# Design review: an antibody Fv against a Vibrio PepSY domain-containing protein

Target, a PepSY domain-containing protein from Vibrio: MNKWFLGLALAAIASSAIADVDVTIPKQRVVCESKQSIATFIKRKGVANKVKLPAGCKALDVKRRAEVIKRYSKLGYLEVKLNTGNRVYVDKDAIRRG

Starting Fv, numbered sequentially along each chain: VH: QVQLVQSGAEVKKPGSSVKVSCKASGGTFNNKDTSWVRQAPGQGLEWMGWINSKDGDINYAQKFQGRVIITADESSNTAYMELNSLKSEDTAVYYCAKGGIIFADGDIYYTDNIYDIWGQGTMVTVSS VL: DIVLTQTPLSLPVSLGDQASISCRSSQSLLNIFGNSNLHWYLQKPGQSPKLLIYKASNRYSGVPDRFSGSGSGTDFTLKISRVEAEDLGVYFCSQNINGHILTFGAGTKLELK

Computed backbone of the complex, before any changes:
């Protein structure tokens, strides 16, 4: 009696949920503490070079792991919880899976 | 010169519901969260929840989850808080509050949940 | 669950005194932006709360300079350099470090001796 059939059924259950929730924000990507600050940042990017960051925004000095809390995809940003516990807003295009 | 004007005082029986309104006047209804905070007689402040009328985002304090419903009507610049299954310990003054933009030393801060504008309060008395 | 502990709960003063009110947080309120997400409100008798200090040390518009806030992380202080009659009432600290959930301290009643 072979019991080698158990390995395939467990891998499929969690894959999409993990891929959607766990992200990395690379070094130098911008995070903001408010919806209005990240919305202002998104509006300004691609409009002018050398744009000053809005109050309440910063570029990350190290990459950070995070969990996606809520998606505001039509507005162009996400709310994430950093591995330090801070909740911040980030451009939806600034993240990487895992 | 934005002001928040709340509906009048109410007396309710245990087990009933109350719905308090909060209308912004004297300016434009901003893209700011509207929060609800209550204060029982002689007690401190207790946050109940907030709503953002632009994106529909809502958050409730765990204590009130399942009993509170917060809504907003952008066309009338009015937010609402409904509290169900009232008990005598729900006797309190209910405040609405807004924040989001603070001017300080030439800077504009976009802040969530720092309340620079408060309604006058609505007394809700729950008694048999 | 962040708890804010205010001390004292009652602070009797004479007009012209310096007053000092403490707020301690069960967790750090310092965020990655370098701000401490601790705010101070005054509620005068029969009135709604009014914002005094935001982000630990920033005076709100129109607040007299006799009010100052200090501290970072977990320990915060509100000082009034010379108490006036209009300063009497209950002082609350509040926090919003997580953005979704707020808590308030129990309040400190500033009252005449």
């Amino acid at each position: 009696m072979n019991k080698w059939f158990l390995g395939l059924a467990l891998a499929a259950i969690a894959s999409s949920a993990i891929a959607d929730v766990d992200v990395t924000i690379p070094k130098q990507r911008v995070v903001c503490e408010s919806k209005q600050s990240i919305a202002t940042f998104i509006k300004r990017k691609g409009v002018a070079n050398k744009v000053k960051l809005p109050a309440g925004c910063k570029a990350l000095d190290v990459k950070r792991r995070a969990e996606v809390i809520k998606r505001y995809s039509k507005l162009g940003y996400l709310e994430v919880k950093l591995n330090t516990g801070n909740r911040v807003y980030v451009d939806k295009d600034a993240i990487r899976r895992g | 010169q934005v002001q928040l004007v709340q509906s009048g005082a109410e007396v309710k029986k245990p087990g009933s519901s109350v719905k308090v309104s909060c209308k912004a006047s004297g300016g434009t209804f901003n893209n700011k969260d509207t929060s609800w905070v209550r204060q029982a007689p002689g007690q401190g402040l207790e946050w109940m929840g907030w709503i953002n009328s632009k994106d529909g985002d809502i958050n409730y304090a765990q204590k009130f989850q399942g009993r509170v419903i917060i809504t907003a009507d952008e066309s009338s610049n009015t937010a609402y808080m409904e509290l169900n299954s009232l008990k005598s310990e729900d006797t309190a003054v209910y405040y609405c509050a807004k924040g989001g933009i603070i001017f300080a030393d030439g800077d504009i801060y976009y802040t969530d949940n720092i309340y620079d504008i408060w309604g006058q309060g609505t007394m809700v008395t729950v008694s048999s | 669950d962040i708890v804010l502990t205010q001390t004292p709960l009652s602070l009797p003063v004479s007009l012209g005194d310096q007053a000092s009110i403490s707020c301690r947080s069960s967790q750090s309120l310092l965020n990655i932006f370098g701000n401490s997400n601790l705010h101070w409100y005054l509620q005068k008798p029969g009135q709604s709360p009014k914002l005094l200090i935001y982000k630990a040390s920033n005076r709100y518009s129109g607040v007299p300079d006799r009010f100052s806030g200090s501290g970072s992380g977990t320990d915060f202080t509100l000082k009034i350099s010379r108490v006036e009659a209009e300063d009497l009432g209950v002082y609350f600290c509040s926090q919003n470090i997580n953005g979704h959930i707020l808590t308030f301290g129990a309040g400190t009643k500033l009252e005449l001796k």

Every structure and outcome here comes from prediction, and none has been confirmed by experiment.

## Round 1

With VH N52K + VH D112S + VL K55L, the predicted complex seems far more loosely bound. Leucine cannot keep the VL K55 salt bridge to target E33, and the new lysine may repel target K35. No reliable pose emerges to confirm either explanation.

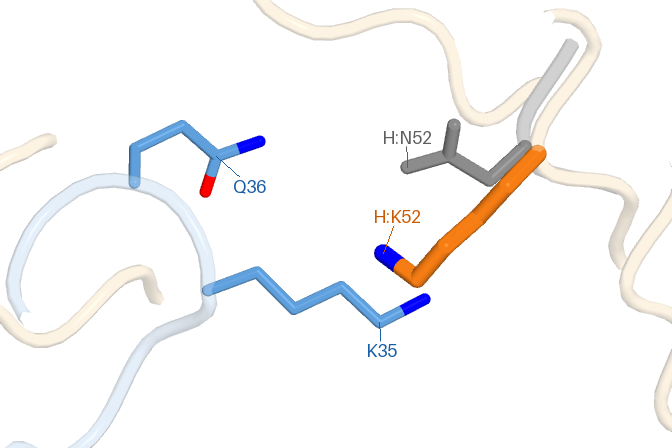
VH N52K, overlaid on the earlier pose near target K35 and Q36, with the old side chain gray, the new one orange and the target blue. Throughout, dashed lines are the polar contacts of just the one model drawn; the text counts only contacts that most of the models share.

## Round 2

In simulations, the VH D57G + VL N37G variant binds far less favorably than the running best. VH D57 forms salt bridges with target K35 and K70 and hydrogen-bonds to Y72, whereas VL N37 has no stable contact. The new pose is uncertain, but the missing carboxylate is the likelier cause.

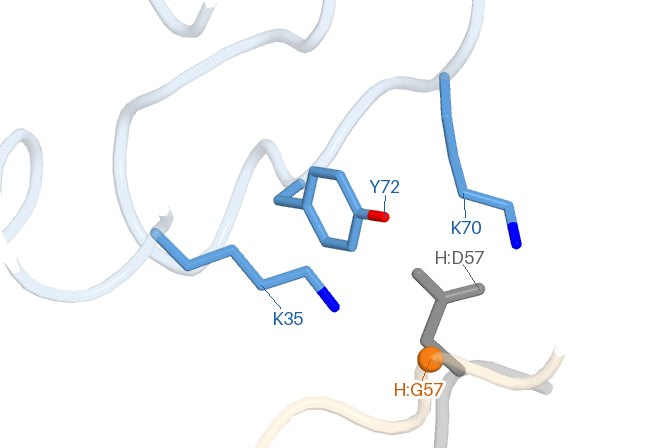
VH D57G, overlaid on the earlier pose beside target K35, K70 and Y72.

## Round 3

For VH I108V + VL F33R + VL N37L, predicted binding is far worse, with no dependable pose. Of the replaced residues, only VL F33 holds the target steadily, lying against V31–E33, G56–K58 and V88. Arginine probably suits that partly hydrophobic patch poorly.

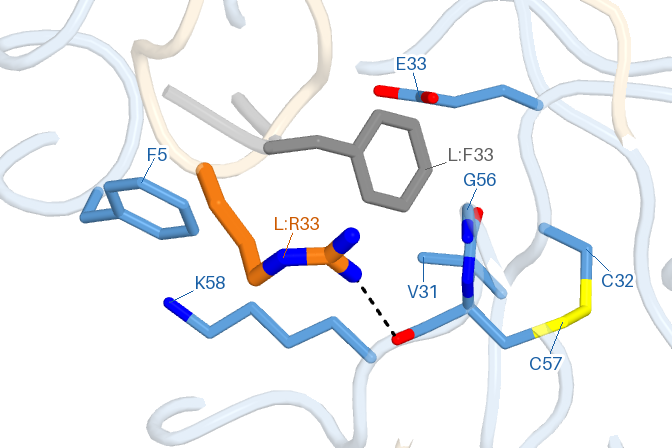
VL F33R among target V31–E33 and G56–K58.

## Round 4

Carrying VH N52W + VL I32Q + VL H100D, the binder forms a far weaker predicted interaction and cannot be placed reliably. Glutamine puts a polar group where VL I32 meets target L82 and V88. Aspartate puts an acid where VL H100 hydrogen-bonds to target E79. Either mismatch could contribute.

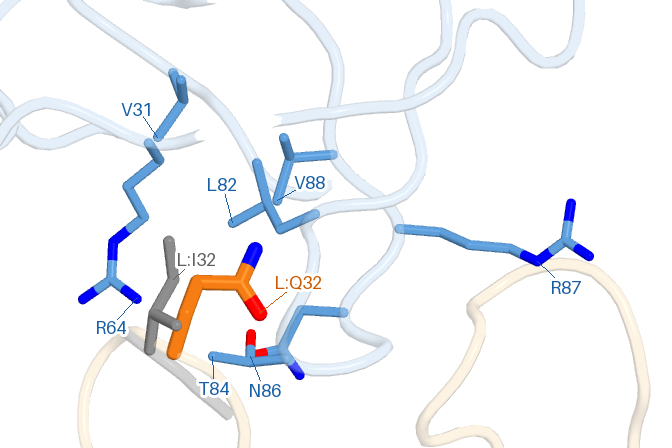
VL I32Q, overlaid on the earlier pose near target L82, N86 and V88.

## Round 5

VH W50E + VH D55Y + VL N31H impairs predicted binding. VH Y55 rests against target L75, giving up the aspartate's salt bridge to K35. VH D33 picks up that lysine and VL H31 meets target N86, but apparently neither compensates. Elsewhere, VL loses packing against target R87 and V88.

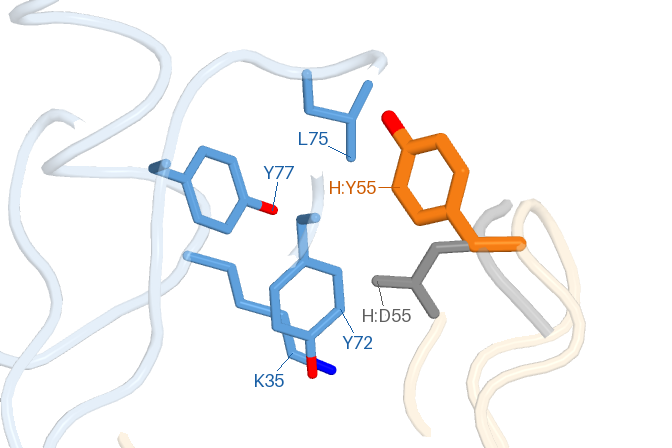
VH D55Y near target K35, Y72 and L75.

## Round 6

With VH D57Q + VL K55H in place, the target is predicted to be engaged far worse, and the pose is unresolved. Glutamine is neutral and histidine mostly so, which presumably costs the VH salt bridges to target K35 and K70 and the VL bridge to target E33.

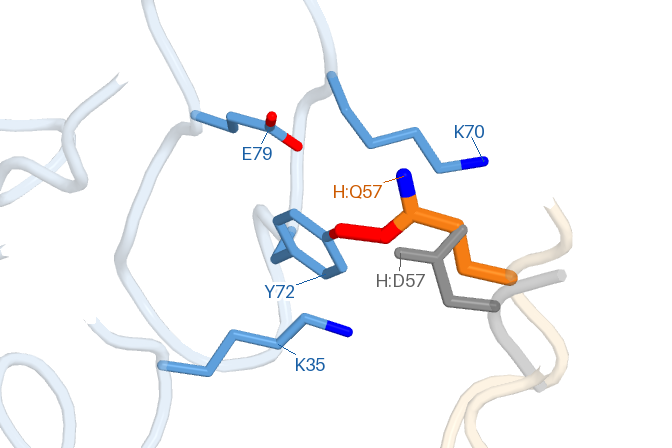
VH D57Q near target K35, K70, Y72 and E79.

## Round 7

With VH D57Y + VH Y110W + VL F33D, the modelled complex seems far looser and has no settled pose. The changes remove the acid facing target K35 and K70, enlarge the ring against target Q36, and bring charge toward target V31 and V88. Their effects cannot be separated.

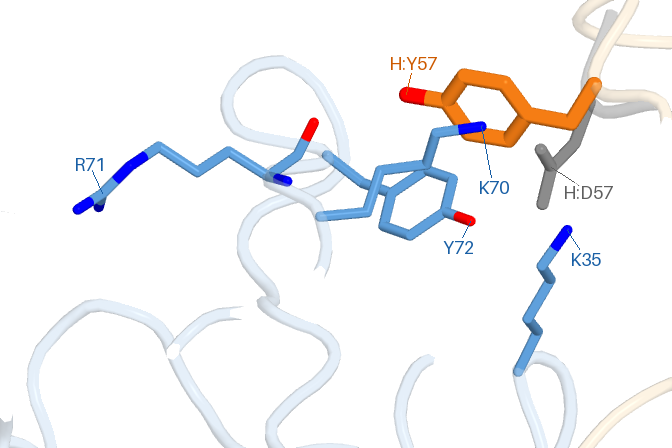
VH D57Y, overlaid on the earlier pose beside target K35, K70 and Y72.

## Round 8

In simulations, VL N31E + VL F33W binds far less favorably than the running best. Glutamate may repel nearby target E33, and tryptophan may be too large for the phenylalanine's site. Without a trustworthy pose, both remain inferences.

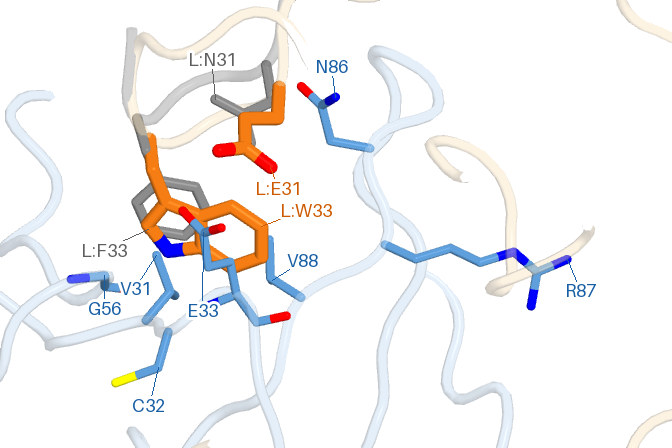
VL N31E + VL F33W, overlaid on the earlier pose near target V31, E33 and N86.

## Round 9

For VH D55T + VH D57Q + VH Y109R, computed binding is far worse and the pose is unclear. The acids paired with target K35 are gone, and arginine replaces the ring against target A55. Lost charge pairing is again a plausible cause.

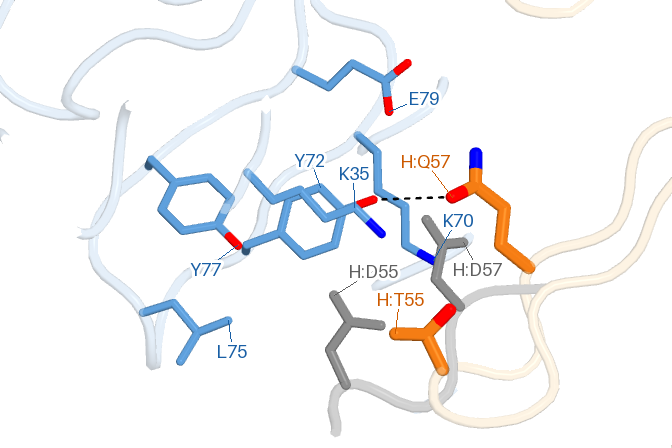
VH D55T + VH D57Q near target K35, K70 and Y72.

## Round 10

Carrying VH N31Y + VH W50L, the binder roughly matches the running best in predicted strength. Backbone hydrogen bonds from VH N31 to target Q36 and VH Y110 to target S34 disappear, suggesting they are dispensable. VH position 50 has no lasting contact either way. The starting design remains the running best.

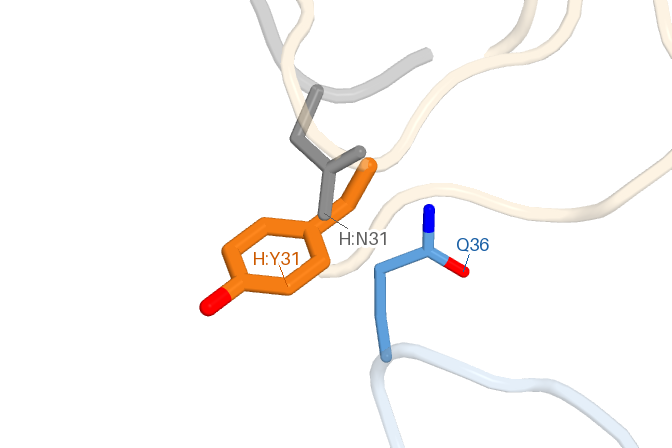
VH N31Y beside target Q36.

## Round 11

VH D107E + VL I97F improves predicted binding, and the pair is carried forward. VH D107 has no stable contact, but glutamate forms a salt bridge with target K52, probably through its longer reach. VL F97 only brushes target G85 and N86, much as isoleucine brushes N86. The bridge is an attractive explanation, though neither change is tested alone.

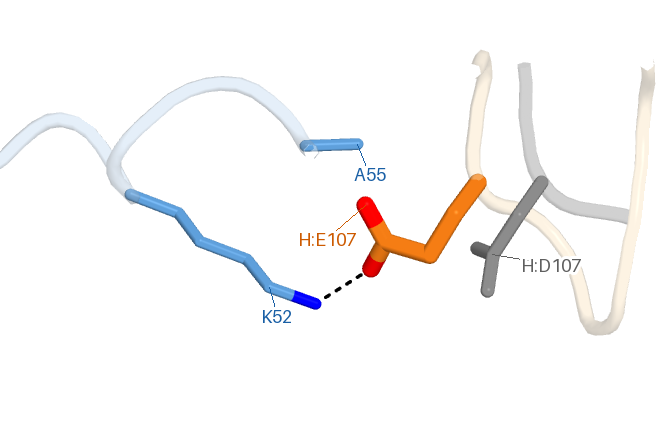
VH D107E near target K52 and A55.

## Round 12

With VH N52W + VL N35T in place, the modelled target is engaged about as well as by the running best, which stays unchanged. Tryptophan lies more fully against target K35, while threonine gives up a faint contact with target E33. This tolerance of VH N52W points toward the VL changes as the problem in round 4.

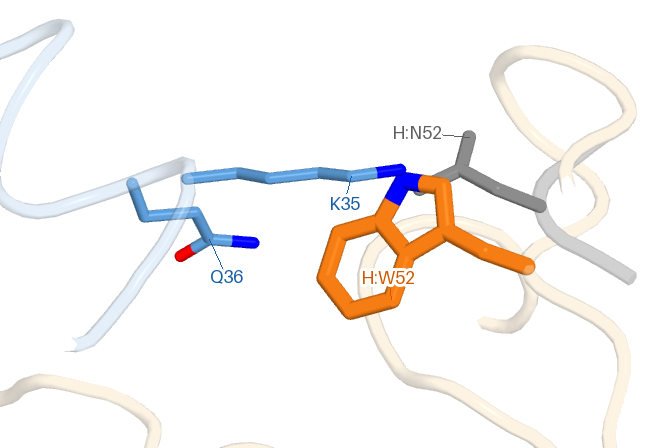
VH N52W near target K35 and Q36.

## Round 13

With VH A104K + VL K55H + VL N98D, the predicted complex seems more tightly bound, and the variant becomes the running best. The contacts do not explain why. VH K104 grazes target A55 and VL I32 gains packing against target T84, yet the VL K55 salt bridge to target E33 and the VL N98 backbone hydrogen bond to target R87 are lost. Since VL K55H is tolerated here, VH D57Q is the likelier liability in round 6.

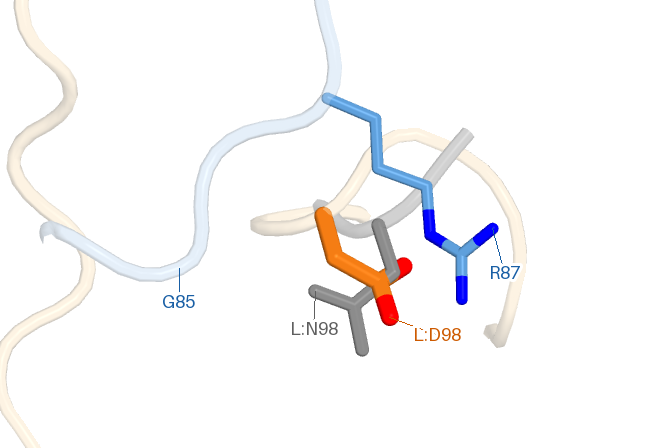
VL N98D near target G85 and R87.

## Round 14

In simulations, VH N52D + VH D112N binds about as favorably as the running best and is not kept. VH D52 gains a salt bridge to target K35, and VL D98 a backbone hydrogen bond to target R87, without evident benefit. VH N112, like the aspartate, only skims target S34 and Q36.

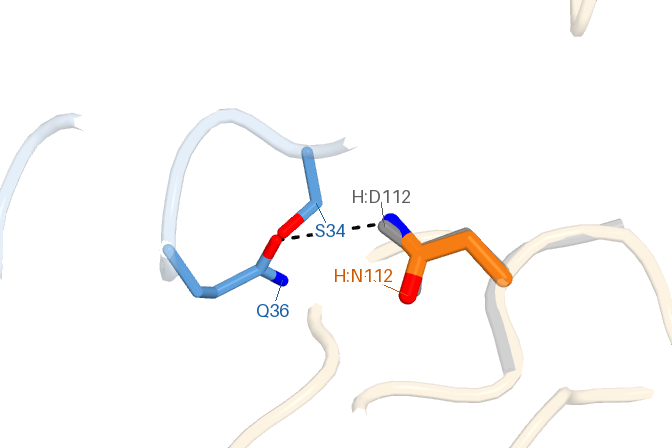
VH D112N near target S34 and Q36.

## Round 15

For VH K32P + VH D112N, predicted binding is better, and both changes are kept. VH N112 now hydrogen-bonds to target Q36, which the proline also lightly touches, and VL D98 pairs backbones with target R87. The contrast with round 14 suggests that the accompanying change matters, perhaps because proline shapes the loop beside target Q36.

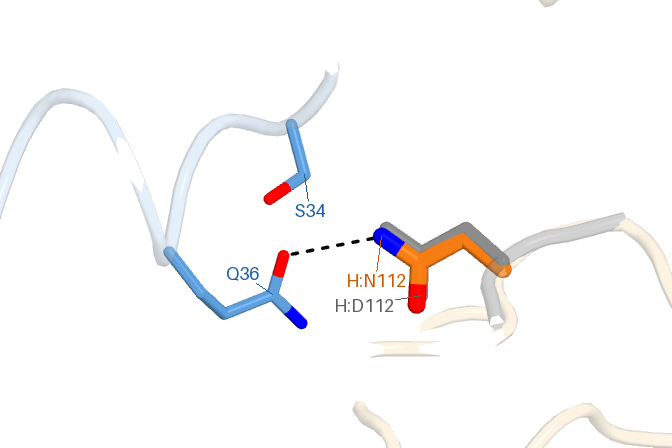
VH D112N beside target S34 and Q36.

## Round 16

Carrying VH D55Y + VH D57I + VH Y109K, the binder forms a far weaker predicted interaction, with no credible pose. Neither tyrosine nor isoleucine can form salt bridges with target K35 or K70. Replacing VH Y109 may add to the cost, since it now hydrogen-bonds to target E33 and covers A55 and G56.

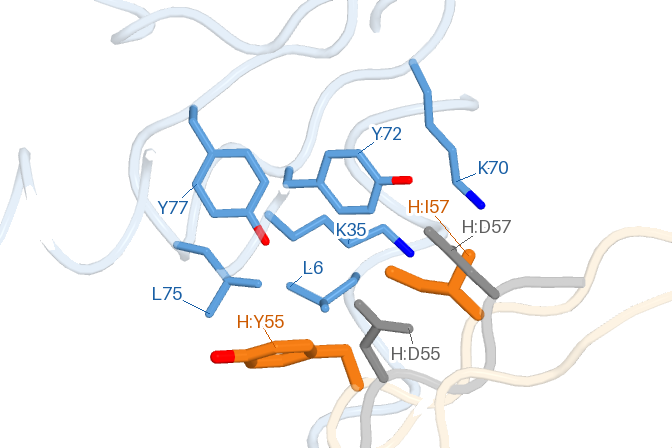
VH D55Y + VH D57I near target K35, K70 and Y72.

## Round 17

VH N52D + VL D98N + VL H100P impairs predicted binding. Proline loses the histidine's hydrogen bonds to target E79 and Y89 and its packing against R87, while VL N98 loses the backbone pairing with target R87. VH D52 again bridges to target K35. Earlier designs accommodate VH D52 and VL N98, making proline the main suspect.

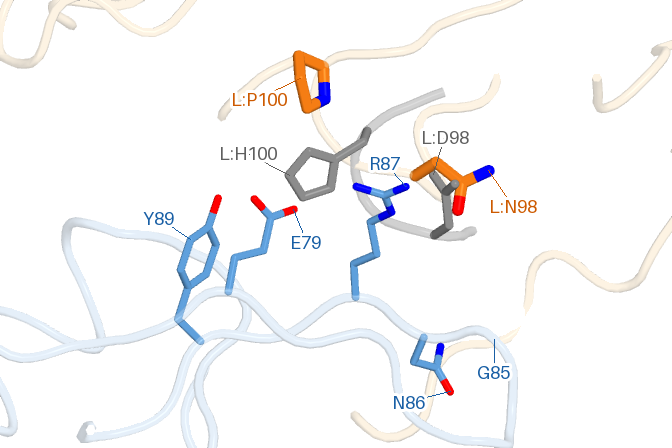
VL D98N + VL H100P near target E79, R87 and Y89.

## Round 18

With VH D57W + VL N31H in place, the target is predicted to be engaged far worse. Tryptophan lies against target M1, N2 and K70 but lacks the aspartate's salt bridges and hydrogen bond. VL H31 trades a hydrogen bond to target E33 for packing against N86, and VL F33 loses target C57 and V88. New packing seems a poor substitute for these polar contacts.

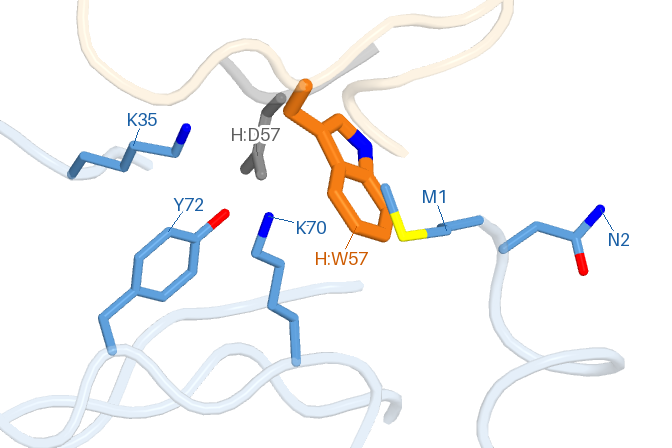
VH D57W near target M1, N2, K35, K70 and Y72.

## The final design

The overall best comes from round 15 and carries VH K32P + VH A104K + VH D107E + VH D112N + VL K55H + VL I97F + VL N98D. Its interface is confidently modelled, and its predicted binding is far better than the starting design's.

Final sequence: VH: QVQLVQSGAEVKKPGSSVKVSCKASGGTFNNPDTSWVRQAPGQGLEWMGWINSKDGDINYAQKFQGRVIITADESSNTAYMELNSLKSEDTAVYYCAKGGIIFKDGEIYYTNNIYDIWGQGTMVTVSS VL: DIVLTQTPLSLPVSLGDQASISCRSSQSLLNIFGNSNLHWYLQKPGQSPKLLIYHASNRYSGVPDRFSGSGSGTDFTLKISRVEAEDLGVYFCSQNFDGHILTFGAGTKLELK

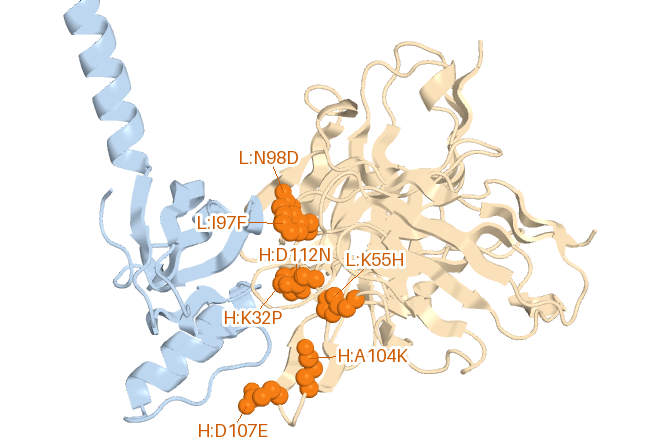
The final complex, with the target pale blue, the binder pale orange and side chains that differ from the start as orange spheres.

## What this target wants

The predictions favor acids facing the target's basic residues: VH D55 at target K35, VH D57 at target K35 and K70, and the longer VH E107 at target R44 and K52. They also favor hydrophobic VL I32 against target L82, VL F33 against target V31 and V88, and rings at VH Y109 and VL F97 against target A55 and N86, respectively. Hydrogen bonds complete the interface, with VL H100 meeting target E79 and Y89, VL N31 meeting target E33, and VH N112 meeting target Q36.

Avoid replacing VH D57 or VL F33: every variant that does so is predicted to bind far worse, although each carries other changes too. Replacing VH D55, VL N31 or VL H100 also consistently accompanies losses. The salt bridge from VL K55 appears expendable, and extra contact between VH position 52 and target K35 brings no evident predicted gain.